User: The target is chorismate mutase from Alphaproteobacteria. The site is mostly helical, with charged and hydrophobic side chains, and the binder is an antibody Fv.

Target: MKKFNTIEEIRNEIDKLDLKIVELISQRKDLVSEVVKLKRKDQIIDQERIDQILKKLNLEAKKRGIPEVMIEKLWDIMIKSFIKYEEEIYDEVHKK

Starting design: VH: QVQLVQSGAEVKKPGASVKVSCKAFGYIFELSKIHWVRQAPGQGLEWVGWIVLYSGETNYAQKFQGRVTMTRDTSISTAYMELSRLRSDDTAVYYCARSRPSTKGLDIWGQGTMVTVSS VL: DIQMTQSPSSVSASVGDRVTIACRASESISDDLNWYQQRPGKAPQLLIYAASTLQSGVPSRFSGSGSGTDFTLTINSLQPEDFATYYCQQSYSSRSTFGGGTKLEIK

The two are predicted to dock like this:
Amino acid sequence: MKKFNTIEEIRNEIDKLDLKIVELISQRKDLVSEVVKLKRKDQIIDQERIDQILKKLNLEAKKRGIPEVMIEKLWDIMIKSFIKYEEEIYDEVHKK
Amino acid sequence: QVQLVQSGAEVKKPGASVKVSCKAFGYIFELSKIHWVRQAPGQGLEWVGWIVLYSGETNYAQKFQGRVTMTRDTSISTAYMELSRLRSDDTAVYYCARSRPSTKGLDIWGQGTMVTVSS
Amino acid sequence: DIQMTQSPSSVSASVGDRVTIACRASESISDDLNWYQQRPGKAPQLLIYAASTLQSGVPSRFSGSGSGTDFTLTINSLQPEDFATYYCQQSYSSRSTFGGGTKLEIK
């Protein structure tokens, strides 16, 4: 574990992590863009898949000592944001 | 603190319909389901169905297909259950309850709404 | 639909006893089995989800076990407040079902 002496040192490490998180979100976006090409419009919202994702992430959060509600709040927004993104790009990706 | 608050008791005649509301207060996850569960006097719990708050997707127990309709109004955080062609054996307390996708357990319950069907 | 069979339908026990309640599914439900406690005149309360995970705020004397078709709820060292009716519920299928209930009475 890295030792930190100031709030600023810790904030600098958080800033680095935030950029890595944004990169992972970008990768997620690219994969979602590919999968929407394979979906019908009525498959964009798939509650069974949503349930599976959130169950898996709940288990992972428990393993890592992350507050369960924290992960659930973040993925509630994440999943809804990506559903809207899929809806917005649906017609464009199916033109071809 | 999450709470589910239901509409008041109803007395109906056979053949009528009833619509029960379930308003959510506090932080509710829109990807959650609102379930409806009934309990006839002196009897056990019987699952009626669920609705997903975000999408409006529903699923009903077979015995209620064709008689039950579940809806929601996300602008006021309220779910509804309407049961038509009421019979005396529909007399029960009707509960709404929330399940989160991650746990699937019914972790928050409304107070219950007594629906009495009598001639 | 998946049938859930609870046994026994009632049990009489004393404070301090250990009680086990069984729940059997008509087909495999993995670990998607939940347990509820209902006191007279009250709404049910979640005790255990995912077969064995204690809901927040539930005393550790409650435990759940099983997977597939056979599940148990165990209450160690019964307290006066534990005299209630207990229900299992499968949440595996899109159409959920409850067991018939087990009434736990003071001897």
């Amino acid at each position: 574990m890295k030792k930190f002496n100031t709030i600023e040192e810790i904030r600098n490490e958080i800033d680095k992590l935030d950029l890595k998180i944004v990169e992972l979100i970008s990768q997620r976006k690219d994969l979602v863009s590919e999968v929407v090409k394979l979906k019908r419009k009525d498959q964009i919202i798939d509650q069974e898949r949503i349930d599976q994702i959130l169950k898996k992430l709940n288990l992972e959060a428990k393993k890592r000592g992350i507050p369960e509600v924290m992960i659930e709040k973040l993925w509630d927004i994440m999943i809804k944001s990506f559903i809207k993104y899929e809806e917005e790009i649906y017609d464009e990706v199916h033109k071809k | 603190q999450v709470q589910l608050v239901q509409s008041g008791a109803e007395v109906k005649k056979p053949g009528a319909s009833v619509k029960v509301s379930c308003k959510a207060f506090g932080y509710i996850f829109e990807l959650s389901k609102i379930h409806w569960v009934r309990q006839a006097p002196g009897q056990g719990l019987e699952w009626v169905g669920w609705i997903v708050l975000y999408s409006g997707e529903t699923n009903y127990a077979q015995k209620f297909q064709g008689r039950v309709t579940m809806t929601r109004d996300t602008s006021i955080s309220t779910a509804y259950m309407e049961l038509s062609r009421l019979r005396s054996d529909d007399t029960a307390v009707y509960y709404c309850a929330r399940s989160r996708p991650s746990t699937k357990g019914l972790d928050i319950w409304g107070q219950g709404t007594m629906v009495t069907v009598s001639s | 639909d998946i049938q859930m069979t609870q046994s026994p339908s009632s049990v009489s026990a004393s404070v301090g006893d250990r009680v086990t309640i069984a729940c059997r599914a008509s087909e495999s439900i993995s670990d998607d089995l939940n347990w509820y406690q209902q006191r007279p005149g009250k709404a049910p309360q979640l005790l255990i989800y995912a077969a064995s995970t204690l809901q927040s705020g539930v005393p550790s004397r409650f435990s759940g076990s099983g997977s597939g078709t056979d599940f148990t709820l165990t209450i160690n060292s019964l307290q006066p407040e534990d005299f209630a009716t207990y229900y299992c519920q499968q949440s595996y299928s899109s159409r959920s079902t409850f067991g018939g209930g087990t009434k736990l009475e003071i001897k």

How should I read the comparisons?

Advisor: Every structure and outcome here is computed, not measured. Each design is compared with the working design, the best so far. Binder residues are marked VH or VL and numbered sequentially along each chain; unmarked residues are the target's.

User: First come VH F29N and L31F, in CDR-H1. VH Phe29 touches Glu72, Lys73 and Asp76; VH Leu31 contacts Gln47, Ile50, Asp76, Ile79 and Lys80. Would this variant be expected to bind less well?

Advisor: No, it is expected to bind far better, and it becomes the working design. VH Asn29 hydrogen-bonds to Glu72's backbone, and VH Phe31 also reaches Ile83, although VL Asp31 and VL Asp32 lose their salt bridges to Lys55. The new bond, fuller hydrophobic packing or both may be responsible.

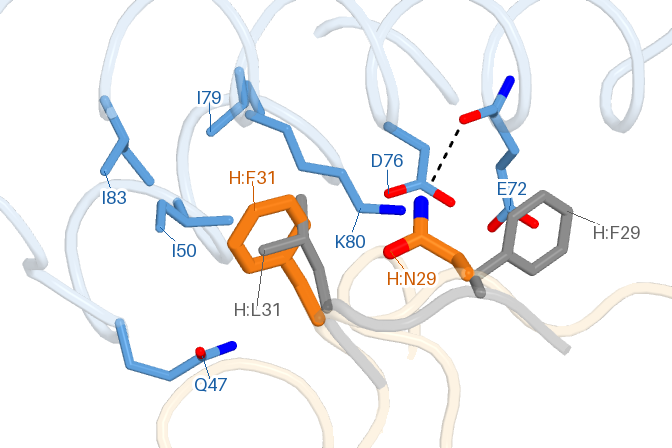
VH L31F and F29N near Glu72, Ile79 and Ile83, with old side chains gray, new ones orange and target residues blue. These views use one predicted model apiece and draw its polar contacts as dashes; the text goes by what most predictions agree on, which may be fewer bonds.

User: VH Lys33 pairs with Asp51, while VH Ser102 touches Leu54 and Asn58 and hydrogen-bonds to Glu72. Is VH K33E with S102K better, worse or the same?

Advisor: Far worse, by prediction. No reliable pose emerges, but a glutamate facing Asp51 would plausibly be repelled.

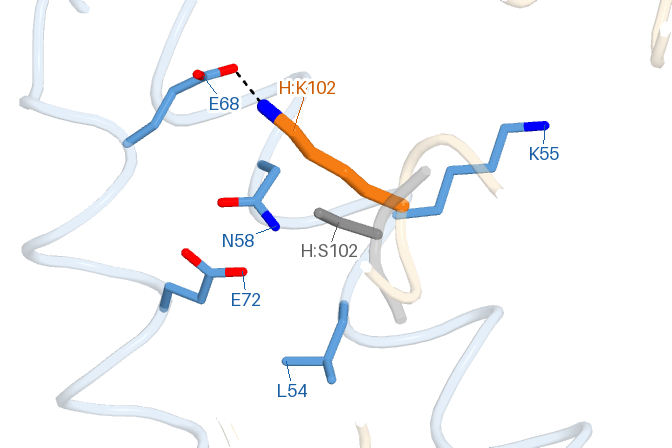
VH S102K near Leu54, Asn58 and Glu72.

User: VH K33R, P101S and S102A change those positions plus VH Pro101, which rests on Asp51 and Leu54. Is binding lost?

Advisor: No, predicted binding improves, and all three carry forward. VH Arg33 keeps the Asp51 salt bridge, VH Ser101 hydrogen-bonds to Asp51, and VH Ala102 still touches Leu54 and Asn58. Glu72 loses its serine partner but gains another bond from VH Asn29. No single mutation can be credited.

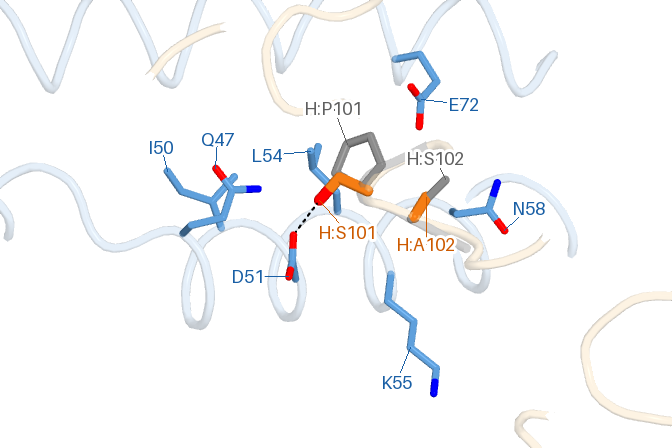
VH S102A and P101S near Asp51, Leu54 and Asn58.

User: VH Glu30 pairs with Lys80 and bonds through its backbone to Asp76; VH Ser101 contacts Asp51 and Leu54. Is the binder worse after VH E30R and S101N?

Advisor: Yes, it is predicted to bind far worse. VH Asn101 keeps the serine's contacts. VH Arg30 pairs with Asp76 but lies near Lys80, so repulsion may contribute.

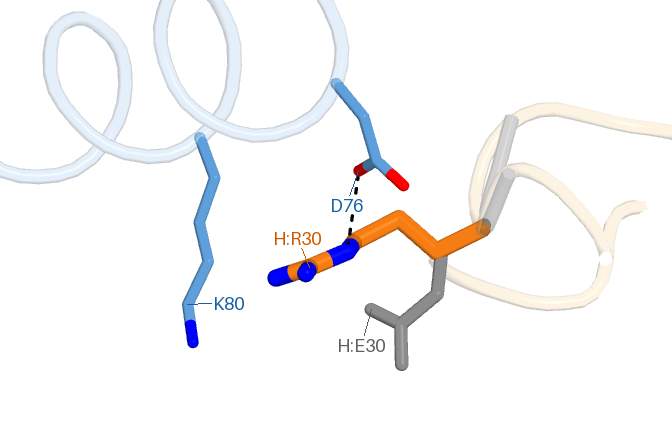
VH E30R beside Asp76 and Lys80.

User: VH Arg100 forms salt bridges with Glu68 and Glu72, and the next two residues cover Asp51, Leu54 and Asn58. Would one anticipate a drop in predicted binding from VH R100E, S101N and A102G?

Advisor: Yes, a large drop is predicted. VH Glu100 puts negative charge beside Glu72, VH Asn101 touches Asp51 without bonding, and VH Gly102 has no stable contact. Repulsion and lost packing probably both matter.

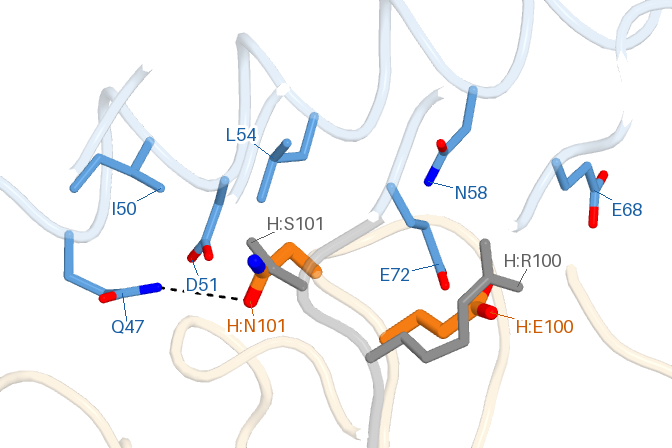
VH S101N and R100E near Asp51, Glu68 and Glu72.

User: VH Asn29 bonds to Glu72 and touches Asp76; VH Val52 rests against Gln47. Is VH N29R with V52E better, worse or the same?

Advisor: Much worse in the prediction. The complex is too uncertain for contacts to explain why.

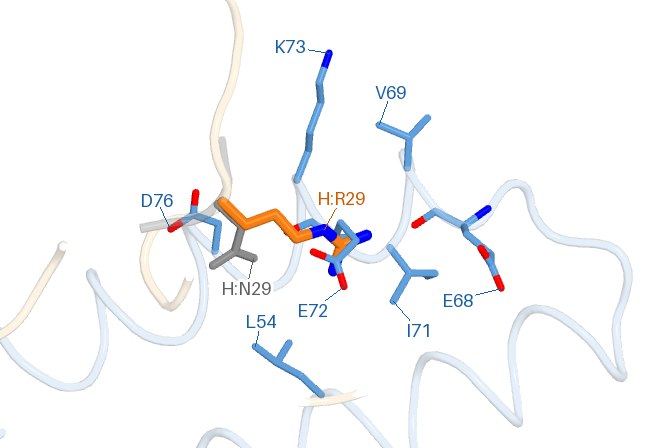
VH N29R laid onto the earlier design's pose, near Glu72, Lys73 and Asp76.

User: VH Tyr27 touches Lys73 and hydrogen-bonds to Asp76, while VH Asn29 and VH Arg100 both hold Glu72. Is binding lost with VH Y27N, N29Y and R100H?

Advisor: Yes, predicted binding declines sharply. VH Asn27 only grazes Lys73, VH Tyr29 packs without hydrogen bonds, and VH His100 bonds to Glu72 but forms neither salt bridge. These losses likely add up.

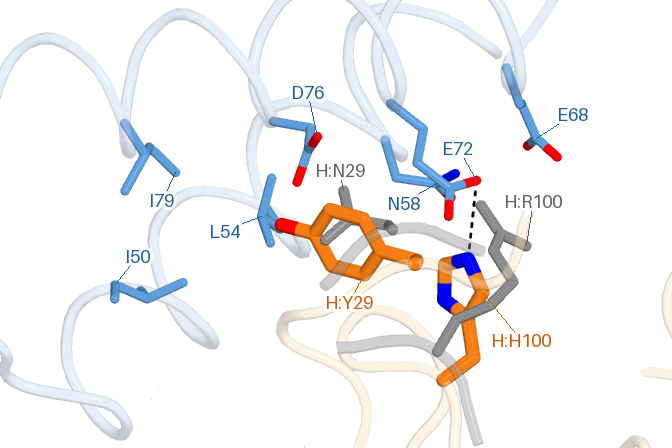
VH N29Y and R100H near Glu68, Glu72 and Asp76.

User: VH R33H and R100K replace the arginines that pair with Asp51, Glu68 and Glu72. Is this a worse binder?

Advisor: Yes, it is modelled as far worse. VH Lys100 keeps both salt bridges, whereas VH His33 leaves Asp51 and touches Gln47. That suggests the Asp51 pairing matters, though neither mutation is isolated.

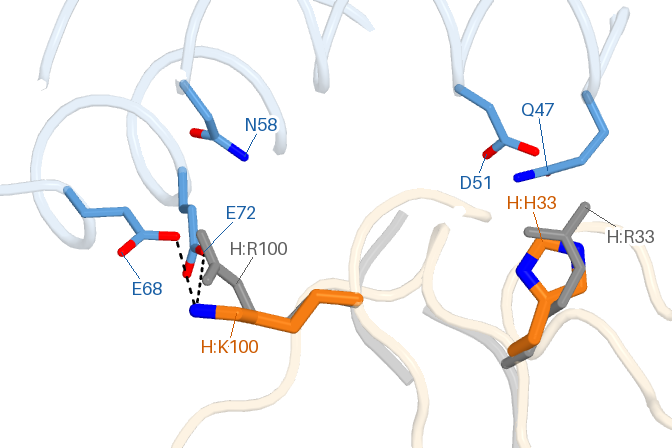
VH R100K and R33H near Asp51, Glu68 and Glu72.

User: VH E30S and S101P replace Lys80's salt-bridge partner and the serine bonded to Asp51. Would this variant be expected to bind less well?

Advisor: No, it is expected to bind better, and both mutations join the working design. VH Ser30 hydrogen-bonds to Asp76 and Lys80, and VH Pro101 rests on Leu54. A neutral hydroxyl may suit those opposite charges, and proline may stiffen CDR-H3.

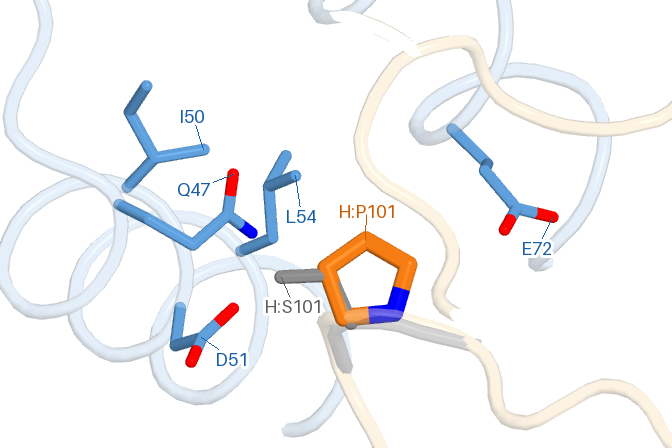
VH S101P near Asp51 and Leu54.

User: VH Phe31 lies against Ile50, Ile79, Lys80 and Ile83; VL Thr53 just brushes Lys62. Is VH F31V with VL T53L better, worse or the same?

Advisor: Far worse, as computed. Of those four residues, VH Val31 reaches only Ile50, while VL Leu53 remains peripheral. Valine is probably too small for this hydrophobic patch.

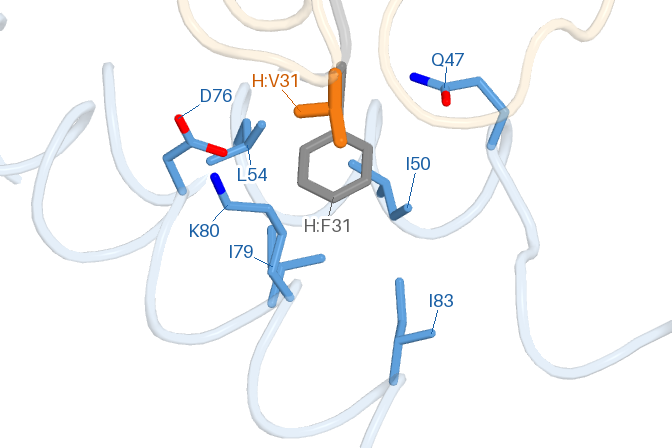
VH F31V near Ile50, Ile79 and Ile83.

User: VH Asn29 bonds to Glu72's backbone, and VH Ala102 touches Leu54 and Asn58. Is binding lost with VH N29Y and A102S?

Advisor: Yes, predicted binding declines. VH Tyr29 lies against Glu72, Lys73 and Asp76 without the backbone bond. VH Ser102 adds a bond to Glu72, apparently not enough to compensate.

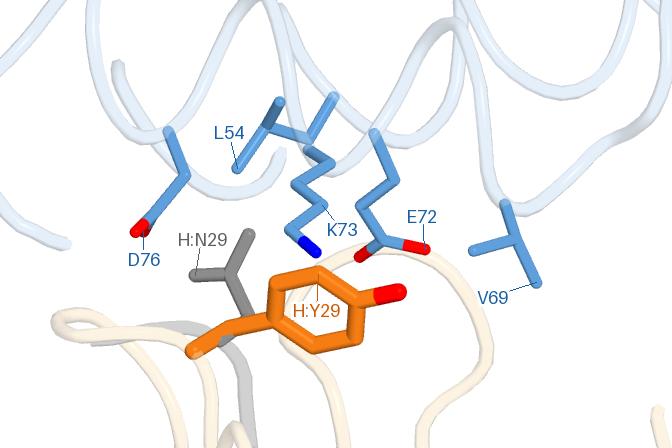
VH N29Y near Glu72, Lys73 and Asp76.

User: VH N29Y with S30A replaces that same asparagine and the serine bonded to Asp76 and Lys80. Is the binder worse?

Advisor: Yes, it is expected to bind worse. VH Tyr29 again lacks the Glu72 bond, VH Ala30 keeps only its backbone bond to Asp76, and VL Tyr49 lets go of Lys62. Lost hydrogen bonding is a likely cause.

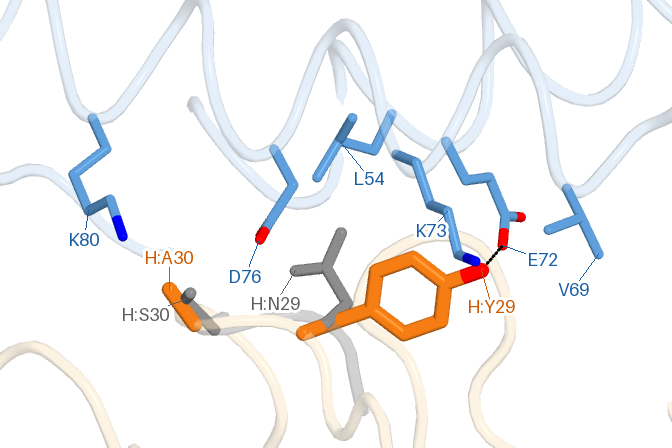
VH N29Y and S30A near Glu72, Asp76 and Lys80.

User: VH Tyr27 touches Glu72 and Lys73 and bonds to Asp76; VL Tyr49 bonds to Lys62. Would one anticipate a drop in predicted binding from VH Y27W and VL Y49N?

Advisor: No, predicted binding is comparable, and the working design stays. VH Trp27 covers the same residues, while VL Asn49 makes no lasting contact and VH Asn29 loses its bond to Glu72's backbone. The larger ring may offset the missing bonds.

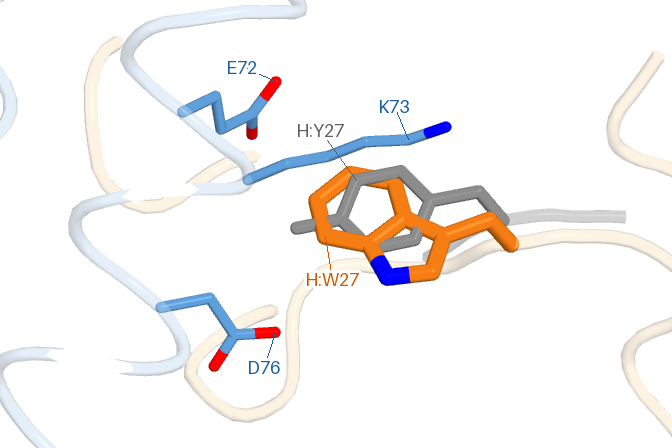
VH Y27W near Glu72, Lys73 and Asp76.

User: VH Ile28 only grazes Asp76, as VH Thr103 does Asn58. Is VH I28G with T103V better, worse or the same?

Advisor: Far worse, by prediction. Neither new residue makes much contact, but VH Tyr27 and VH Asn29 lose their hydrogen bonds to the target. Glycine may loosen CDR-H1, though the valine could also contribute.

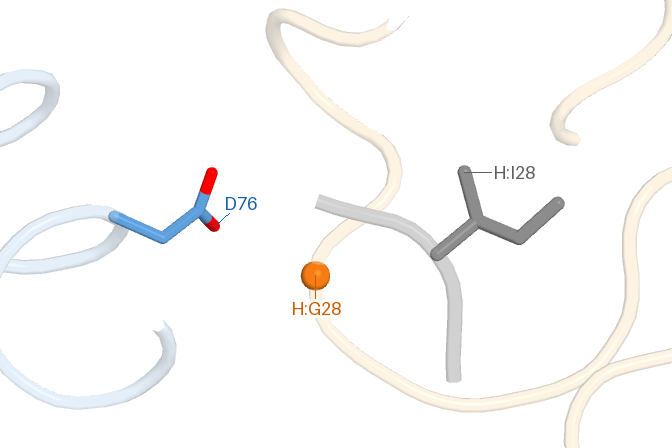
VH I28G beside Asp76.

User: VH Y27R and P101T replace the ring on Glu72 and Lys73 and the proline on Leu54. Is binding lost?

Advisor: Yes, modelled binding falls steeply. VH Thr101 touches Leu54 and Glu72, but VH Arg27 finds no stable partner and VH Asn29 loses Glu72. Removing the ring, the proline's rigidity or both may be the cause.

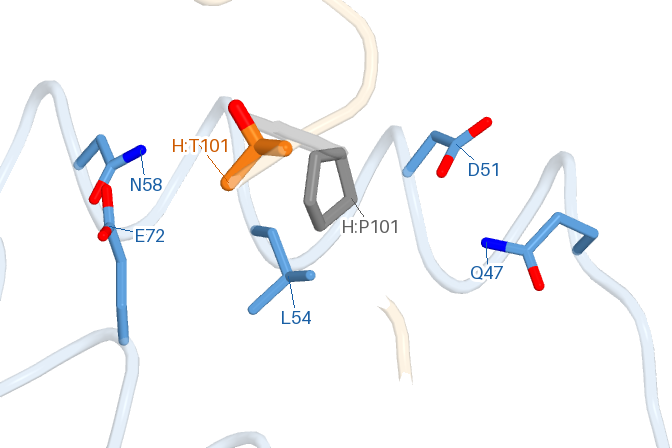
VH P101T near Leu54 and Glu72.

User: VH Ala102 sits against Leu54 and Asn58; VL Arg95 has no consistent target contact. Is the binder worse after VH A102S and VL R95S?

Advisor: No, it is predicted to bind about the same, so neither is kept. VH Ser102 packs as alanine does, and VL Ser95 stays unengaged. Either small side chain seems to fit at VH 102.

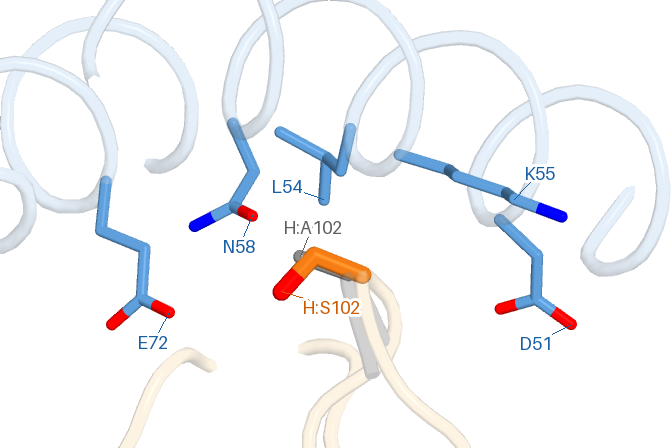
VH A102S near Leu54 and Asn58.

User: VH I28L and F31E change the residue skimming Asp76 and the ring on the target's isoleucines. Would this variant be expected to bind less well?

Advisor: Yes, it is expected to bind far less well. The binder cannot be placed reliably, but burying a charge among isoleucines would probably be costly.

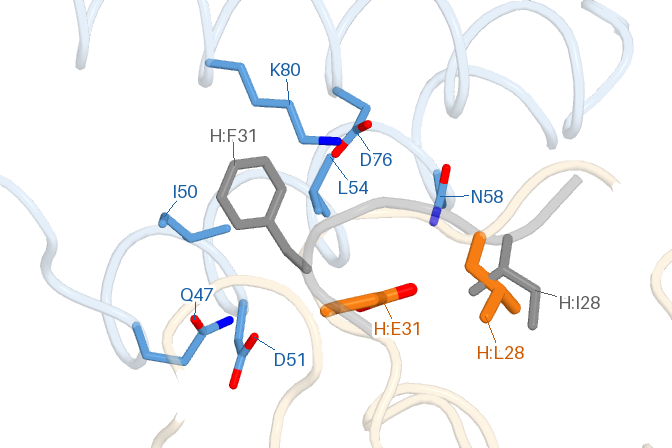
VH F31E and I28L near Ile50, Asp76 and Lys80.

User: VH N29L and F31Y change the asparagine bonded to Glu72's backbone and that same ring. Better, worse or the same?

Advisor: Much worse, as modelled. VH Leu29 packs without the bond, and VH Tyr31 keeps the isoleucines but loses Lys80. The missing bond or a poorly accommodated hydroxyl could explain it.

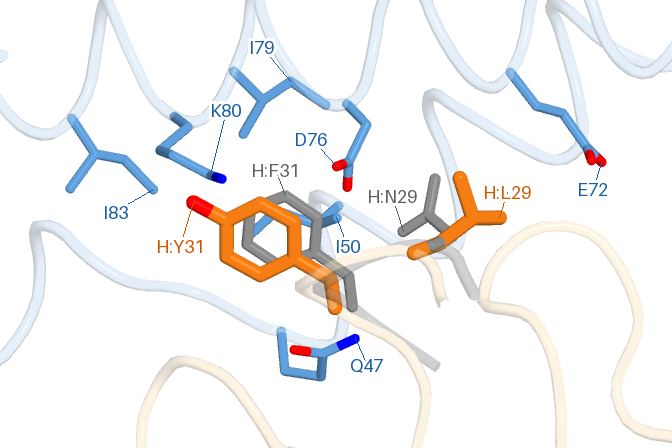
VH F31Y and N29L near Glu72, Ile79 and Lys80.

User: Which design is best overall?

Advisor: The one carrying VH F29N, E30S, L31F, K33R and S102A, which is predicted to bind far better than the start, with a confidently modelled interface.

Final design: VH: QVQLVQSGAEVKKPGASVKVSCKAFGYINSFSRIHWVRQAPGQGLEWVGWIVLYSGETNYAQKFQGRVTMTRDTSISTAYMELSRLRSDDTAVYYCARSRPATKGLDIWGQGTMVTVSS VL: DIQMTQSPSSVSASVGDRVTIACRASESISDDLNWYQQRPGKAPQLLIYAASTLQSGVPSRFSGSGSGTDFTLTINSLQPEDFATYYCQQSYSSRSTFGGGTKLEIK

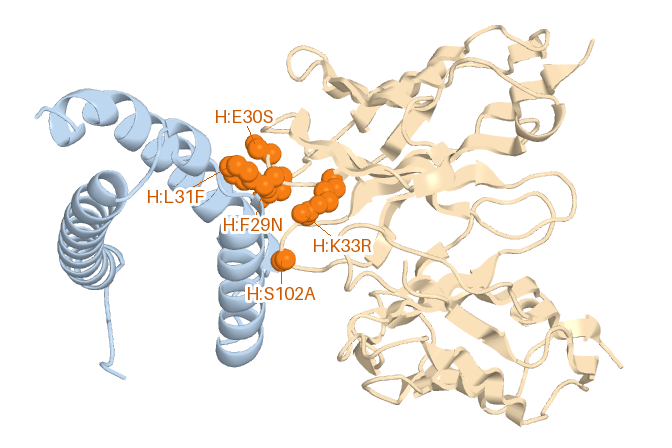
The whole final complex, with the target pale blue, the binder pale orange and side chains that differ from the start as orange spheres.

User: What does this target want from a binder?

Advisor: Since the mutations come in groups, each preference is an inference. In CDR-H1, the predictions favor an aromatic ring at VH 27, asparagine at VH 29 for Glu72's backbone, serine at VH 30 for Asp76 and Lys80, and phenylalanine at VH 31 on Ile50, Ile79 and Ile83. Nearby, VH Val52 and VH Tyr54 add packing.

They also favor arginine at VH 33 for Asp51 and at VH 100 for Glu68 and Glu72, with proline at VH 101 and alanine or serine at VH 102 against Leu54. They disfavor like charges facing each other, a small or polar side chain at VH 31, bulky replacements at VH 29 and, possibly, glycine at VH 28.